Client: The target is the polyhydroxyalkanoic acid system protein from Cellvibrionaceae, and the site is a mostly helical surface mixing hydrophobic and charged side chains.

Target sequence: MKEVRVRRQHQLGQQACLEIADKITDGLINRIGGSKSVDGNTIHYKHISGSKGELVATDSALEINVKLGLLVRSLGKTIEQEINEACDKHLG

Starting nanobody: QVQLVESGGGLVQAGGSLRLSCAASGFLAAFARMAWYRQAPGKEREWVAAINGLFGITKYADSVKGRFTISRDNAKNTVYLQMNSLKPEDTAVYYCYVQTSGDYWGQGTQVTVSA

Here is the predicted structure of the unmutated complex.
Amino acid sequence: MKEVRVRRQHQLGQQACLEIADKITDGLINRIGGSKSVDGNTIHYKHISGSKGELVATDSALEINVKLGLLVRSLGKTIEQEINEACDKHLG
Amino acid sequence: QVQLVESGGGLVQAGGSLRLSCAASGFLAAFARMAWYRQAPGKEREWVAAINGLFGITKYADSVKGRFTISRDNAKNTVYLQMNSLKPEDTAVYYCYVQTSGDYWGQGTQVTVSA
């Protein structure tokens, strides 16, 4: 699995969604490292494994796309499940 | 390939506590979803608790909420199950489960709770 794509609907609005995306990304960095940058309503995440993520906050959805580094591609289904669990916790 | 070593089981009186450990080795274990299952004699194996690898989000079966805590030591690649306020119905073989690209099970550790 080269990519993981998750889209979760919400009724929170873009600013609240962006704050949630930022919190999710900070939690990830705290546990496994990496770095982020914020560009408008998009958060970019990079990990030393070569994996890169984008979290796009909109008025009605959080869109998460991850391109998996070569060494972690076998974990694609697990990563997708864990991203969905983070969305369940933070978006309800 | 993932290898799992469980420990910490034993005999304890009702109301007591035990802490189970599961050390995982192998490539990618650090990012794996980990869980505990248990099986009492004559019953099917049932899920107890889980912790995801990326975000540390925990989930518990209703029967153990408030009494059991799952946690993870990232440096040791080890998951723990702290079991408090133990009841005789918690008696079972407890199995560590690790989900990566496949499913991996430990050999199990016996927990016996006497009245």
């Amino acid at each position: 699995m080269k990519e993981v794509r998750v889209r979760r609907q919400h009724q929170l609005g873009q600013q609240a969604c962006l704050e949630i995306a930022d919190k999710i990304t900070d939690g990830l960095i705290n546990r496994i490292g990496g770095s982020k940058s914020v560009d408008g309503n998009t958060i970019h995440y990079k990990h030393i494994s070569g994996s890169k993520g984008e979290l796009v906050a909109t008025d009605s959805a959080l869109e998460i796309n991850v391109k998996l580094g070569l060494l972690v591609r076998s974990l694609g289904k697990t990563i997708e499940q864990e991203i969905n669990e983070a969305c369940d916790k933070h978006l309800g | 390939q993932v290898q799992l070593v469980e420990s910490g089981g034993g005999l304890v009186q009702a109301g007591g506590s035990l802490r189970l450990s599961c050390a995982a080795s192998g490539f990618l274990a650090a990012f794996a979803r980990m869980a505990w299952y248990r099986q009492a004699p004559g019953k099917e194996r049932e899920w107890v608790a889980a912790i995801n690898g990326l975000f540390g989000i925990t989930k518990y079966a209703d029967s153990v909420k408030g009494r059991f805590t799952i946690s993870r030591d990232n440096a040791k690649n080890t998951v723990y199950l702290q079991m408090n306020s133990l009841k005789p119905e918690d008696t079972a073989v407890y199995y560590c489960y690790v989900q990566t690209s496949g499913d991996y099970w430990g050999q199990g550790t016996q927990v016996t709770v006497s009245a």

How do they meet?

Consultant: The nanobody's CDR2 sets Leu54 and Phe55 against a hydrophobic patch that includes target Leu28, Ile79 and Ile83, and makes polar contacts with target Glu82 and Glu85. CDR1 covers target Ile32, Leu71 and Leu75, while CDR3 lies near target Ser74 and Thr78. All structures and binding outcomes here come from computational prediction, not measurement.

Client: Call the best design at each stage the parent sequence. What does F27R do to it?

Consultant: Predicted binding is essentially unchanged. Binder Phe27 rests against target Leu71, whereas arginine finds no lasting partner, which suggests that this contact is dispensable. The change is not kept.

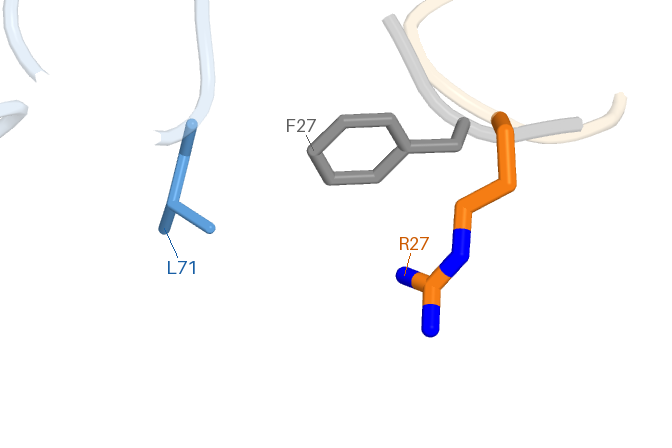
F27R beside target Leu71, with the old side chain gray, the new one orange and target residues blue. Each close-up shows one of several predicted models, with close polar atoms joined by dashes; the text goes by what most predictions agree on, which may be fewer bonds.

Client: What about S101L, in CDR3?

Consultant: Predicted binding is weaker. Leucine reaches target Leu75 as well as Ser74, but binder Leu28 and Thr100 lose Leu75, and the backbone hydrogen bond between Thr100 and target Thr78 disappears. The larger side chain may displace its neighbors.

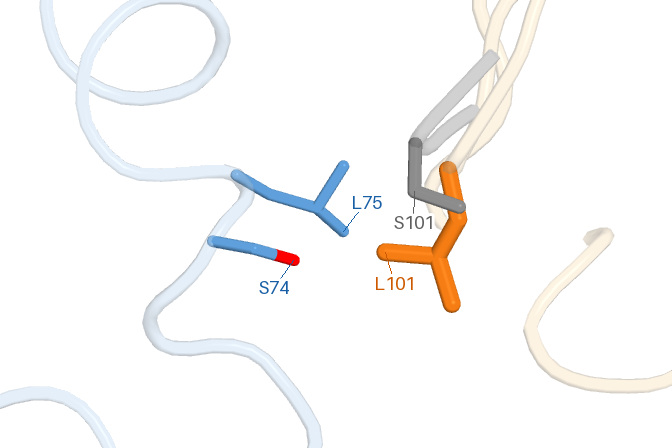
S101L with target Ser74 and Leu75, the old binder overlaid on the new pose.

Client: And N52Q/S101D?

Consultant: This candidate is predicted to improve binding and becomes the parent sequence. Binder Gln52 keeps asparagine's contacts with target Glu82 and Glu85, while Asp101 adds a backbone-to-backbone hydrogen bond with target Ser74. Binder Leu28 shifts from target Leu75 to Leu71, forming a similar bond there. Neither change can be credited alone.

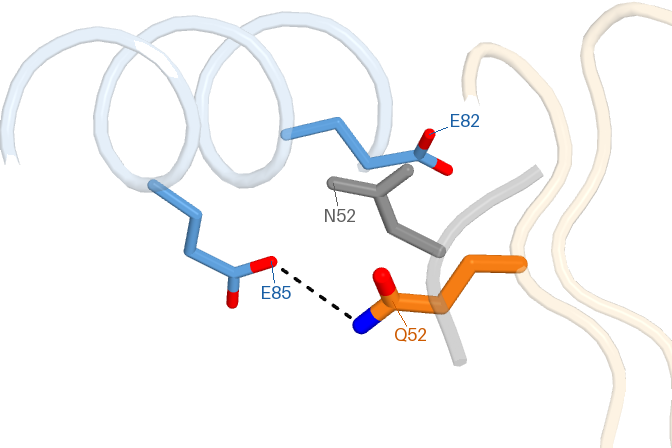
N52Q with target Glu82 and Glu85.

Client: How does Q52S/L54I/T100V fare?

Consultant: Predicted affinity is much lower. Binder Ser52 hydrogen-bonds to target Glu82 instead of Glu85, perhaps for lack of reach. Ile54 adds contact with target Ile32, and Val100 sits much as threonine does. The cost cannot be divided among the three.

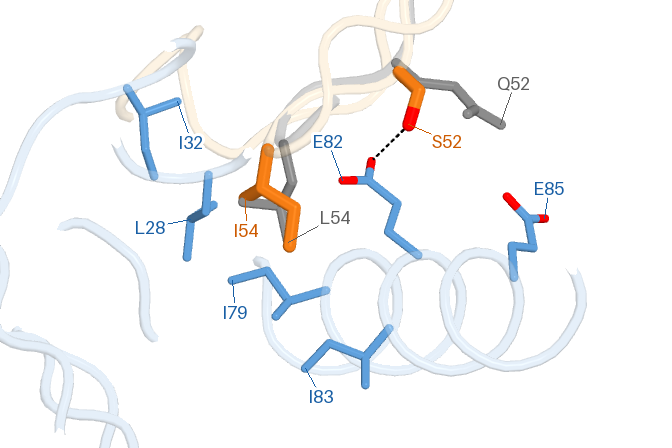
L54I and Q52S with target Leu28, Ile32, Glu82 and Glu85.

Client: What happens with F55K?

Consultant: Predicted binding is far weaker, and the nanobody cannot be placed reliably. In the parent sequence, Phe55 lies against target Leu28 and Ala86, a nonpolar surface that probably cannot accommodate lysine's charge.

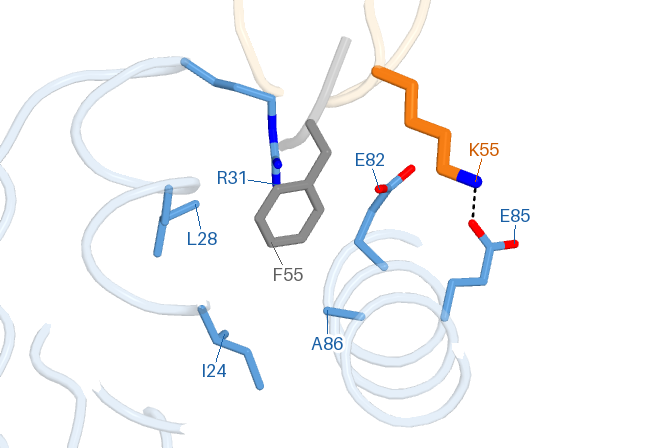
F55K with target Ile24, Leu28, Glu82 and Ala86.

Client: And L28D/Q52S/D101S?

Consultant: It is computed to be highly unfavorable, with a pose too uncertain to read. The replaced binder residues all engage the target: Leu28 at Leu71 and Val72, Gln52 at Glu82 and Glu85, and Asp101 at Ser74. Putting aspartate against hydrophobic side chains is one plausible cause.

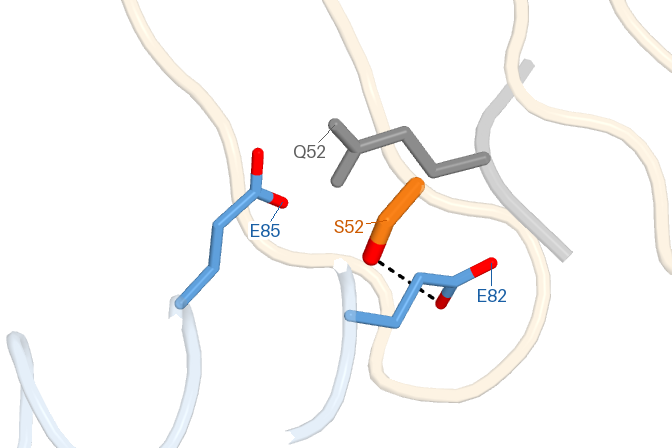
Q52S with target Glu82 and Glu85.

Client: What does Q52N/L54I give?

Consultant: Predicted binding is reduced. Binder Asn52 retains the bond to target Glu85, and Ile54 adds target Ile79, so the local contacts offer little explanation. Farther off, binder Leu28 moves from target Leu71 back to Leu75, and binder Ala30 leaves target Ile32.

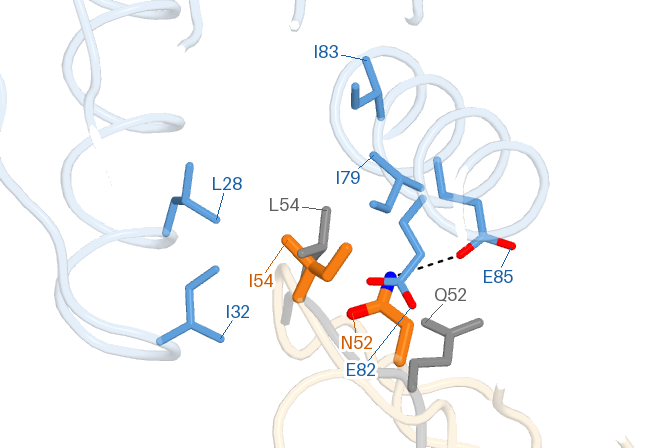
L54I and Q52N with target Leu28, Ile79, Glu82 and Glu85.

Client: How about L54I/G56P?

Consultant: The pair is predicted to impair binding severely, and no dependable pose emerges. In the parent sequence, Leu54 touches target Leu28 and Glu82, while Gly56 has no stable partner. Isoleucine and proline both restrict the backbone, which may matter in this Gln52 version of CDR2, but there are no new contacts to judge from.

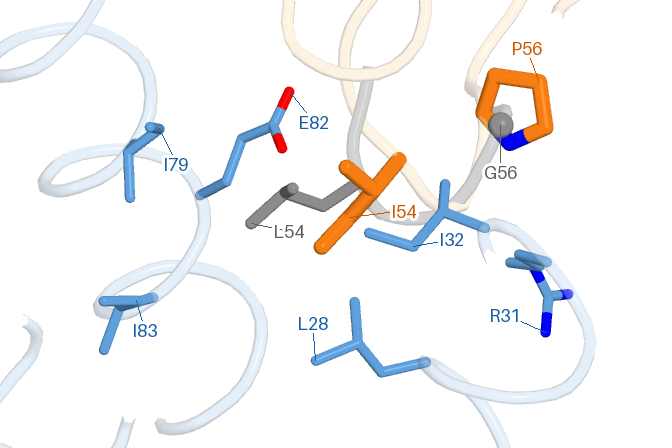
L54I and G56P with target Leu28, Arg31, Ile79 and Glu82.

Client: What does L28I do in CDR1?

Consultant: Predicted affinity is lower. Binder Leu28 lies against target Leu71 and Val72 and shares a backbone hydrogen bond with Leu71, whereas isoleucine only brushes target Leu71, Ser74 and Leu75. Both side chains are hydrophobic and of the same size, so shape probably matters: isoleucine branches closer to the backbone and may not settle into the same space.

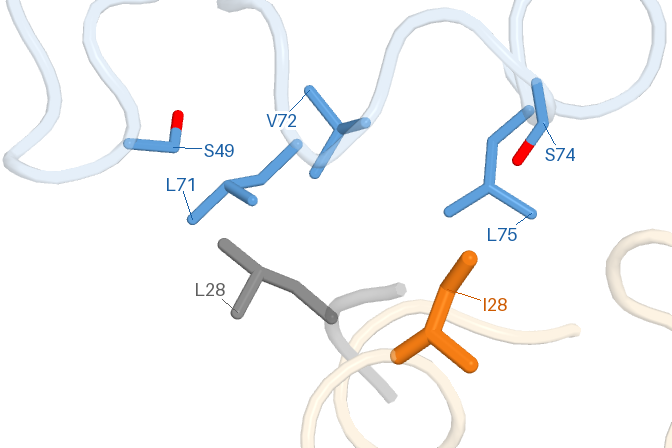
L28I with target Leu71, Val72, Ser74 and Leu75.

Client: How does A30L/F31D/R33H turn out?

Consultant: Predicted binding is greatly reduced, and the nanobody's position becomes uncertain. In the parent sequence, Ala30 touches target Ile32, Phe31 sits among target Ile32, His47, Val72 and Ile79, and Arg33 forms salt bridges with target Glu82 and Glu85. Aspartate would bring a charge into a largely nonpolar patch, and histidine, shorter and mostly neutral, is unlikely to sustain those salt bridges. Any of the three changes could contribute.

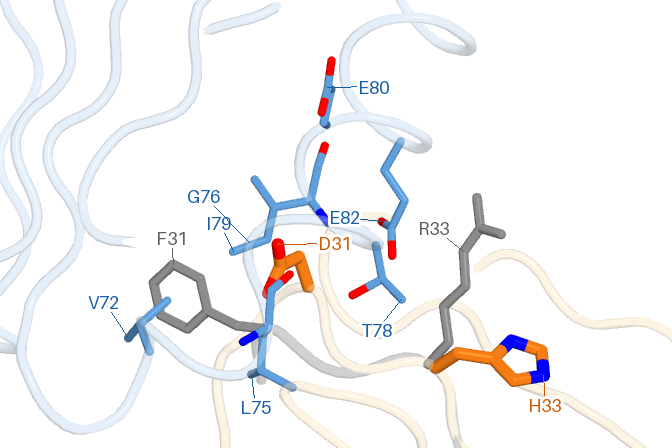
F31D and R33H with target Val72, Leu75, Ile79 and Glu82, the candidate overlaid on the parent sequence's pose.

Client: And F27R/Q52N/G56P?

Consultant: Predicted binding is stronger, making this the new parent sequence. Binder Pro56 meets target Gly27 and gains a backbone hydrogen bond with target Lys89, where glycine has no lasting contact. Asn52 holds on to target Glu85, and Arg27 only grazes target Ser74. Proline's new contacts are an appealing explanation, though it is not tested alone, and its outcome alongside Gln52 and Ile54 suggests that its surroundings matter.

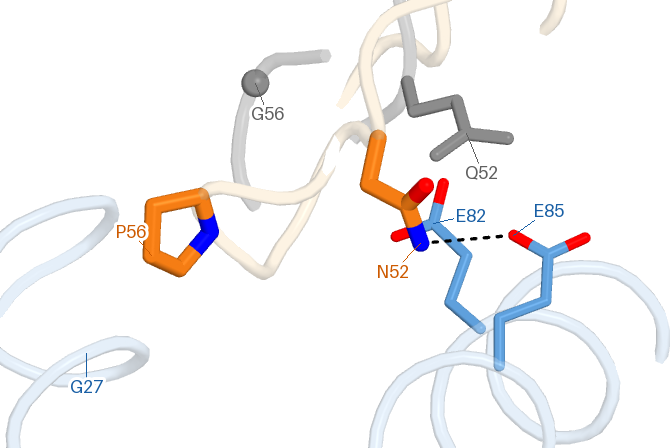
Q52N and G56P with target Gly27, Glu82 and Glu85.

Client: What comes of R27K/F31L?

Consultant: This pair is computed to be unfavorable. Binder Phe31 spans target Ile32, His47, Val72 and Leu75, but leucine keeps only Leu75. Lys27 has no stable partner, where arginine has only a faint one. Losing the broad aromatic ring seems the likelier cause, although the two changes are not separated.

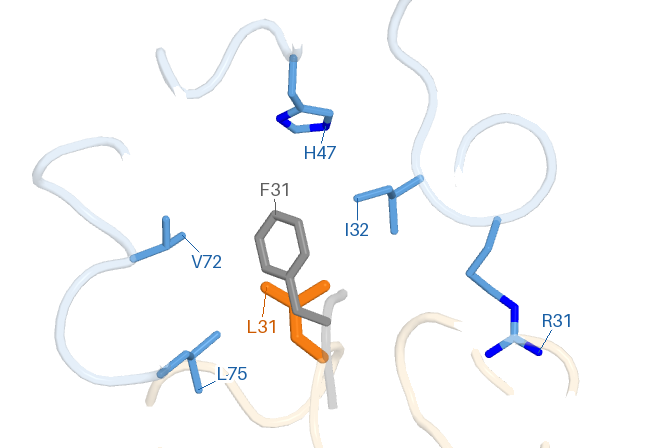
F31L with target Ile32, His47, Val72 and Leu75.

Client: What about I57Q, in CDR2?

Consultant: Predicted binding is much weaker. Binder Ile57 rests on target Ala86 and Lys89, and glutamine holds neither. The hydrogen bond from binder Pro56 to target Lys89 and the salt bridge from binder Lys59 to target Glu85 also go. Alanine and the hydrocarbon stem of lysine probably suit a nonpolar partner, which may in turn keep this stretch of the loop against the helix.

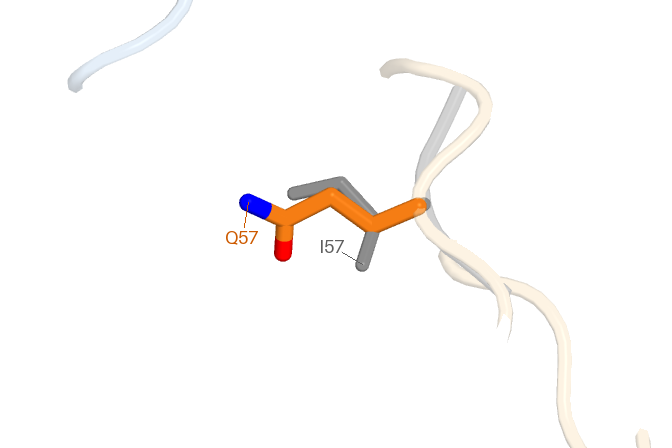
I57Q, with the old binder overlaid on the new pose and no target residue near enough to draw.

Client: And N52I/L54F?

Consultant: Predicted affinity is far lower, with no trustworthy arrangement of the complex. Isoleucine cannot make the side-chain hydrogen bond that binder Asn52 offers target Glu85. Binder Leu54 fits against target Ile32 and Ile79 while its backbone bonds to target Glu82, and phenylalanine may be too bulky to do both. Either change could be responsible.

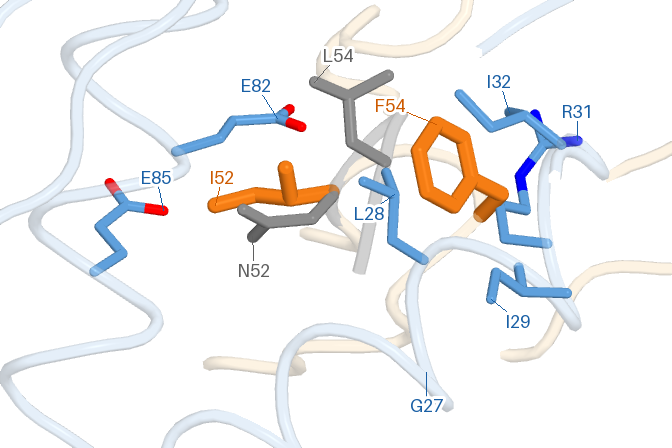
L54F and N52I with target Leu28, Ile32, Glu82 and Glu85, the candidate overlaid on the parent sequence's pose.

Client: How does N52S/P56G/Q99D fare?

Consultant: It is predicted to impair binding sharply. Binder Ser52 again bonds to target Glu82 in place of Glu85, and Gly56 gives up proline's contacts with target Gly27 and Lys89. In CDR3, Asp99 only skims target Thr78 and Gln81, while binder Asp101 loses target Ser74. Extra negative charge near an acidic helix may add to these losses.

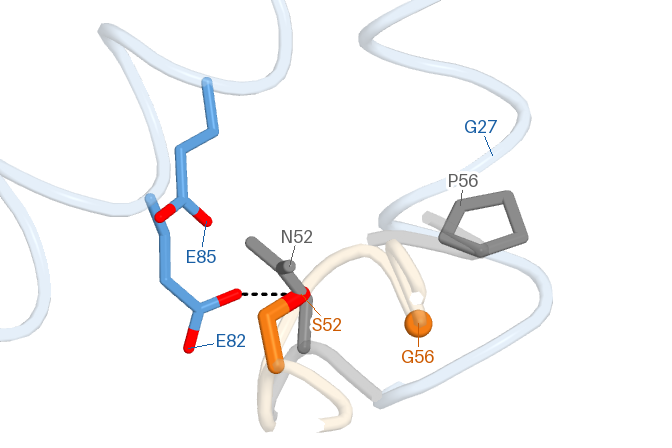
N52S and P56G with target Gly27, Glu82 and Glu85.

Client: What does L54I do by itself?

Consultant: Predicted binding is about the same, so the parent sequence keeps leucine. Binder Ile54 retains target Ile32, Ile79 and the backbone bond to Glu82, and adds packing against target Leu28 and Glu82, while binder Pro56 loses its bond to target Lys89. The gains and the loss may cancel. Isoleucine is tolerated beside Pro56 here, so its earlier outcomes probably depend on the accompanying residues.

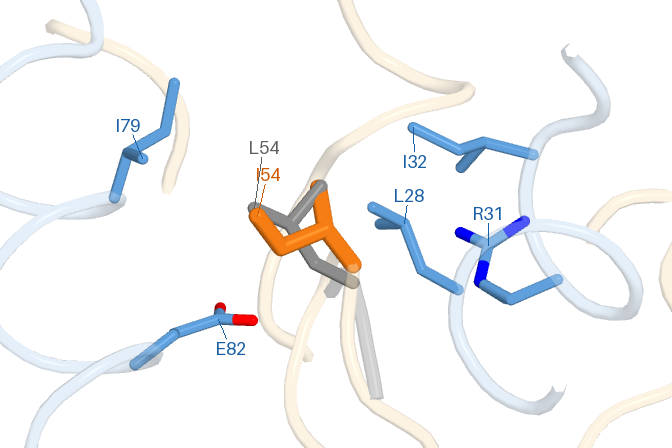
L54I with target Leu28, Ile32, Ile79 and Glu82.

Client: And A30S/Q99E/D101S?

Consultant: Predicted binding is heavily reduced. Binder Ser30 preserves alanine's backbone hydrogen bond to target Arg31, but Glu99 loses glutamine's light touch on target Thr78. Ser101 only grazes target Ser74 and Leu75, where aspartate hydrogen-bonds to Ser74. The contacts point toward a loosened CDR3, without singling out one change.

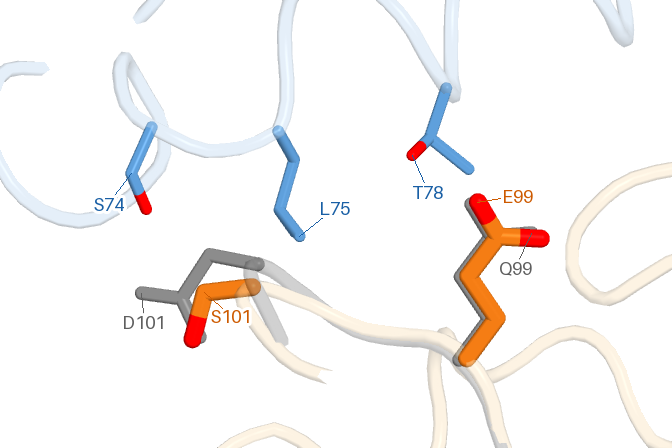
D101S and Q99E with target Ser74, Leu75 and Thr78.

Client: What happens with A29V, in CDR1?

Consultant: Predicted affinity is higher, and the change joins the parent sequence. Neither alanine nor valine makes lasting contact with the target, so the effect is presumably indirect. Hydrogen bonds rearrange around target Arg31: binder Ala30 loses one, while binder Asn52 and framework Asn74 each gain one. Valine may alter how CDR1 sits against the rest of the nanobody.

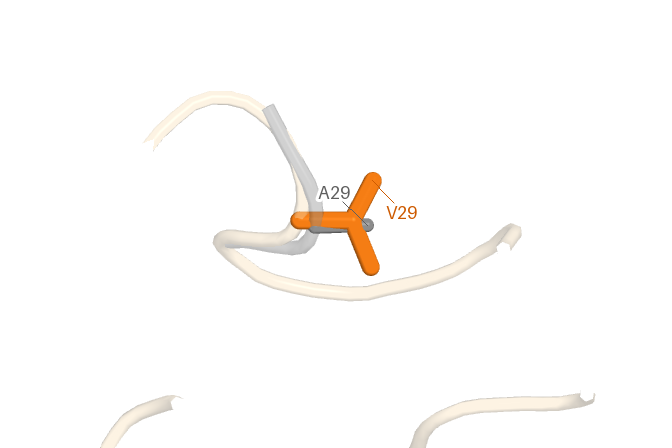
A29V, with no target residue near enough to draw.

Client: How about R27Y?

Consultant: The change is computed to be strongly unfavorable. Binder Arg27 only brushes target Ser74, and tyrosine finds no stable partner, so direct contacts do not explain a loss this large. Elsewhere, binder Leu28 leaves target Leu75, binder Arg33 trades its salt bridge with target Glu82 for a backbone hydrogen bond, and binder Pro56 leaves target Gly27. That pattern suggests a shift across the interface.

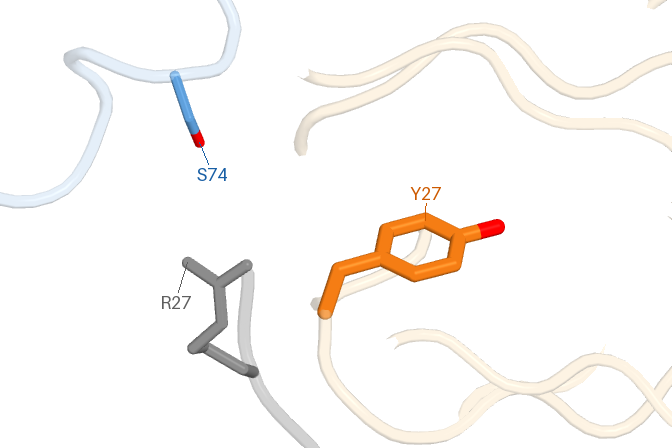
R27Y with target Ser74.

Client: Which design is best overall?

Consultant: It is the A29V candidate, which carries F27R/A29V/G56P/S101D relative to the start, with position 52 back at asparagine. Its predicted binding is far stronger than the starting nanobody's, and its interface is modelled with confidence.

Final nanobody: QVQLVESGGGLVQAGGSLRLSCAASGRLVAFARMAWYRQAPGKEREWVAAINGLFPITKYADSVKGRFTISRDNAKNTVYLQMNSLKPEDTAVYYCYVQTDGDYWGQGTQVTVSA

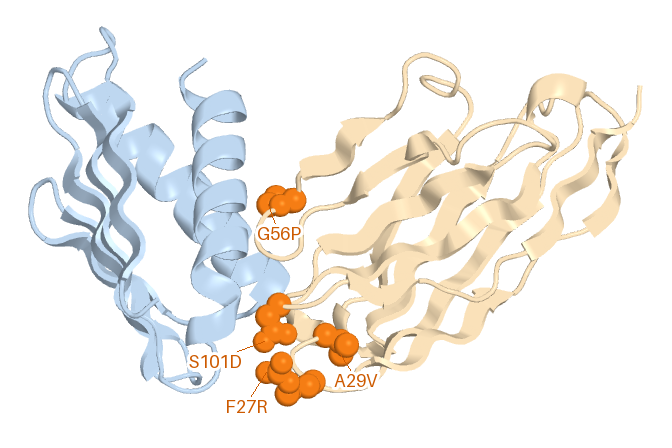
The whole final complex, with the target pale blue, the binder pale orange and the side chains that differ from the start as orange spheres.

Client: What does this target want from a binder?

Consultant: The predictions favor a hydrophobic CDR2 laid against the helices. That means binder Phe55 on target Ile24, Leu28, Ile83 and Ala86, leucine or isoleucine at 54 against target Ile32 and Ile79, and Ile57 on target Ala86 and Lys89. Pro56 fits when position 52 is asparagine. In CDR1, they favor leucine at 28 beside target Leu75 and an aromatic ring at 31 across target Ile32, His47, Val72 and Leu75, with Val29 apparently helping indirectly.

Around that core, the favored designs answer target Glu82 and Glu85 with an amide at binder position 52 and positive charges at Arg33 and Lys59, and they meet target Ser74 with Asp101. The predictions argue against lysine at 55, glutamine at 57, isoleucine at 28, tyrosine at 27 and leucine at 101. They also disfavor serine or isoleucine at 52, phenylalanine at 54 and acidic residues at 28, 31 or 99, though that evidence comes only from combined changes.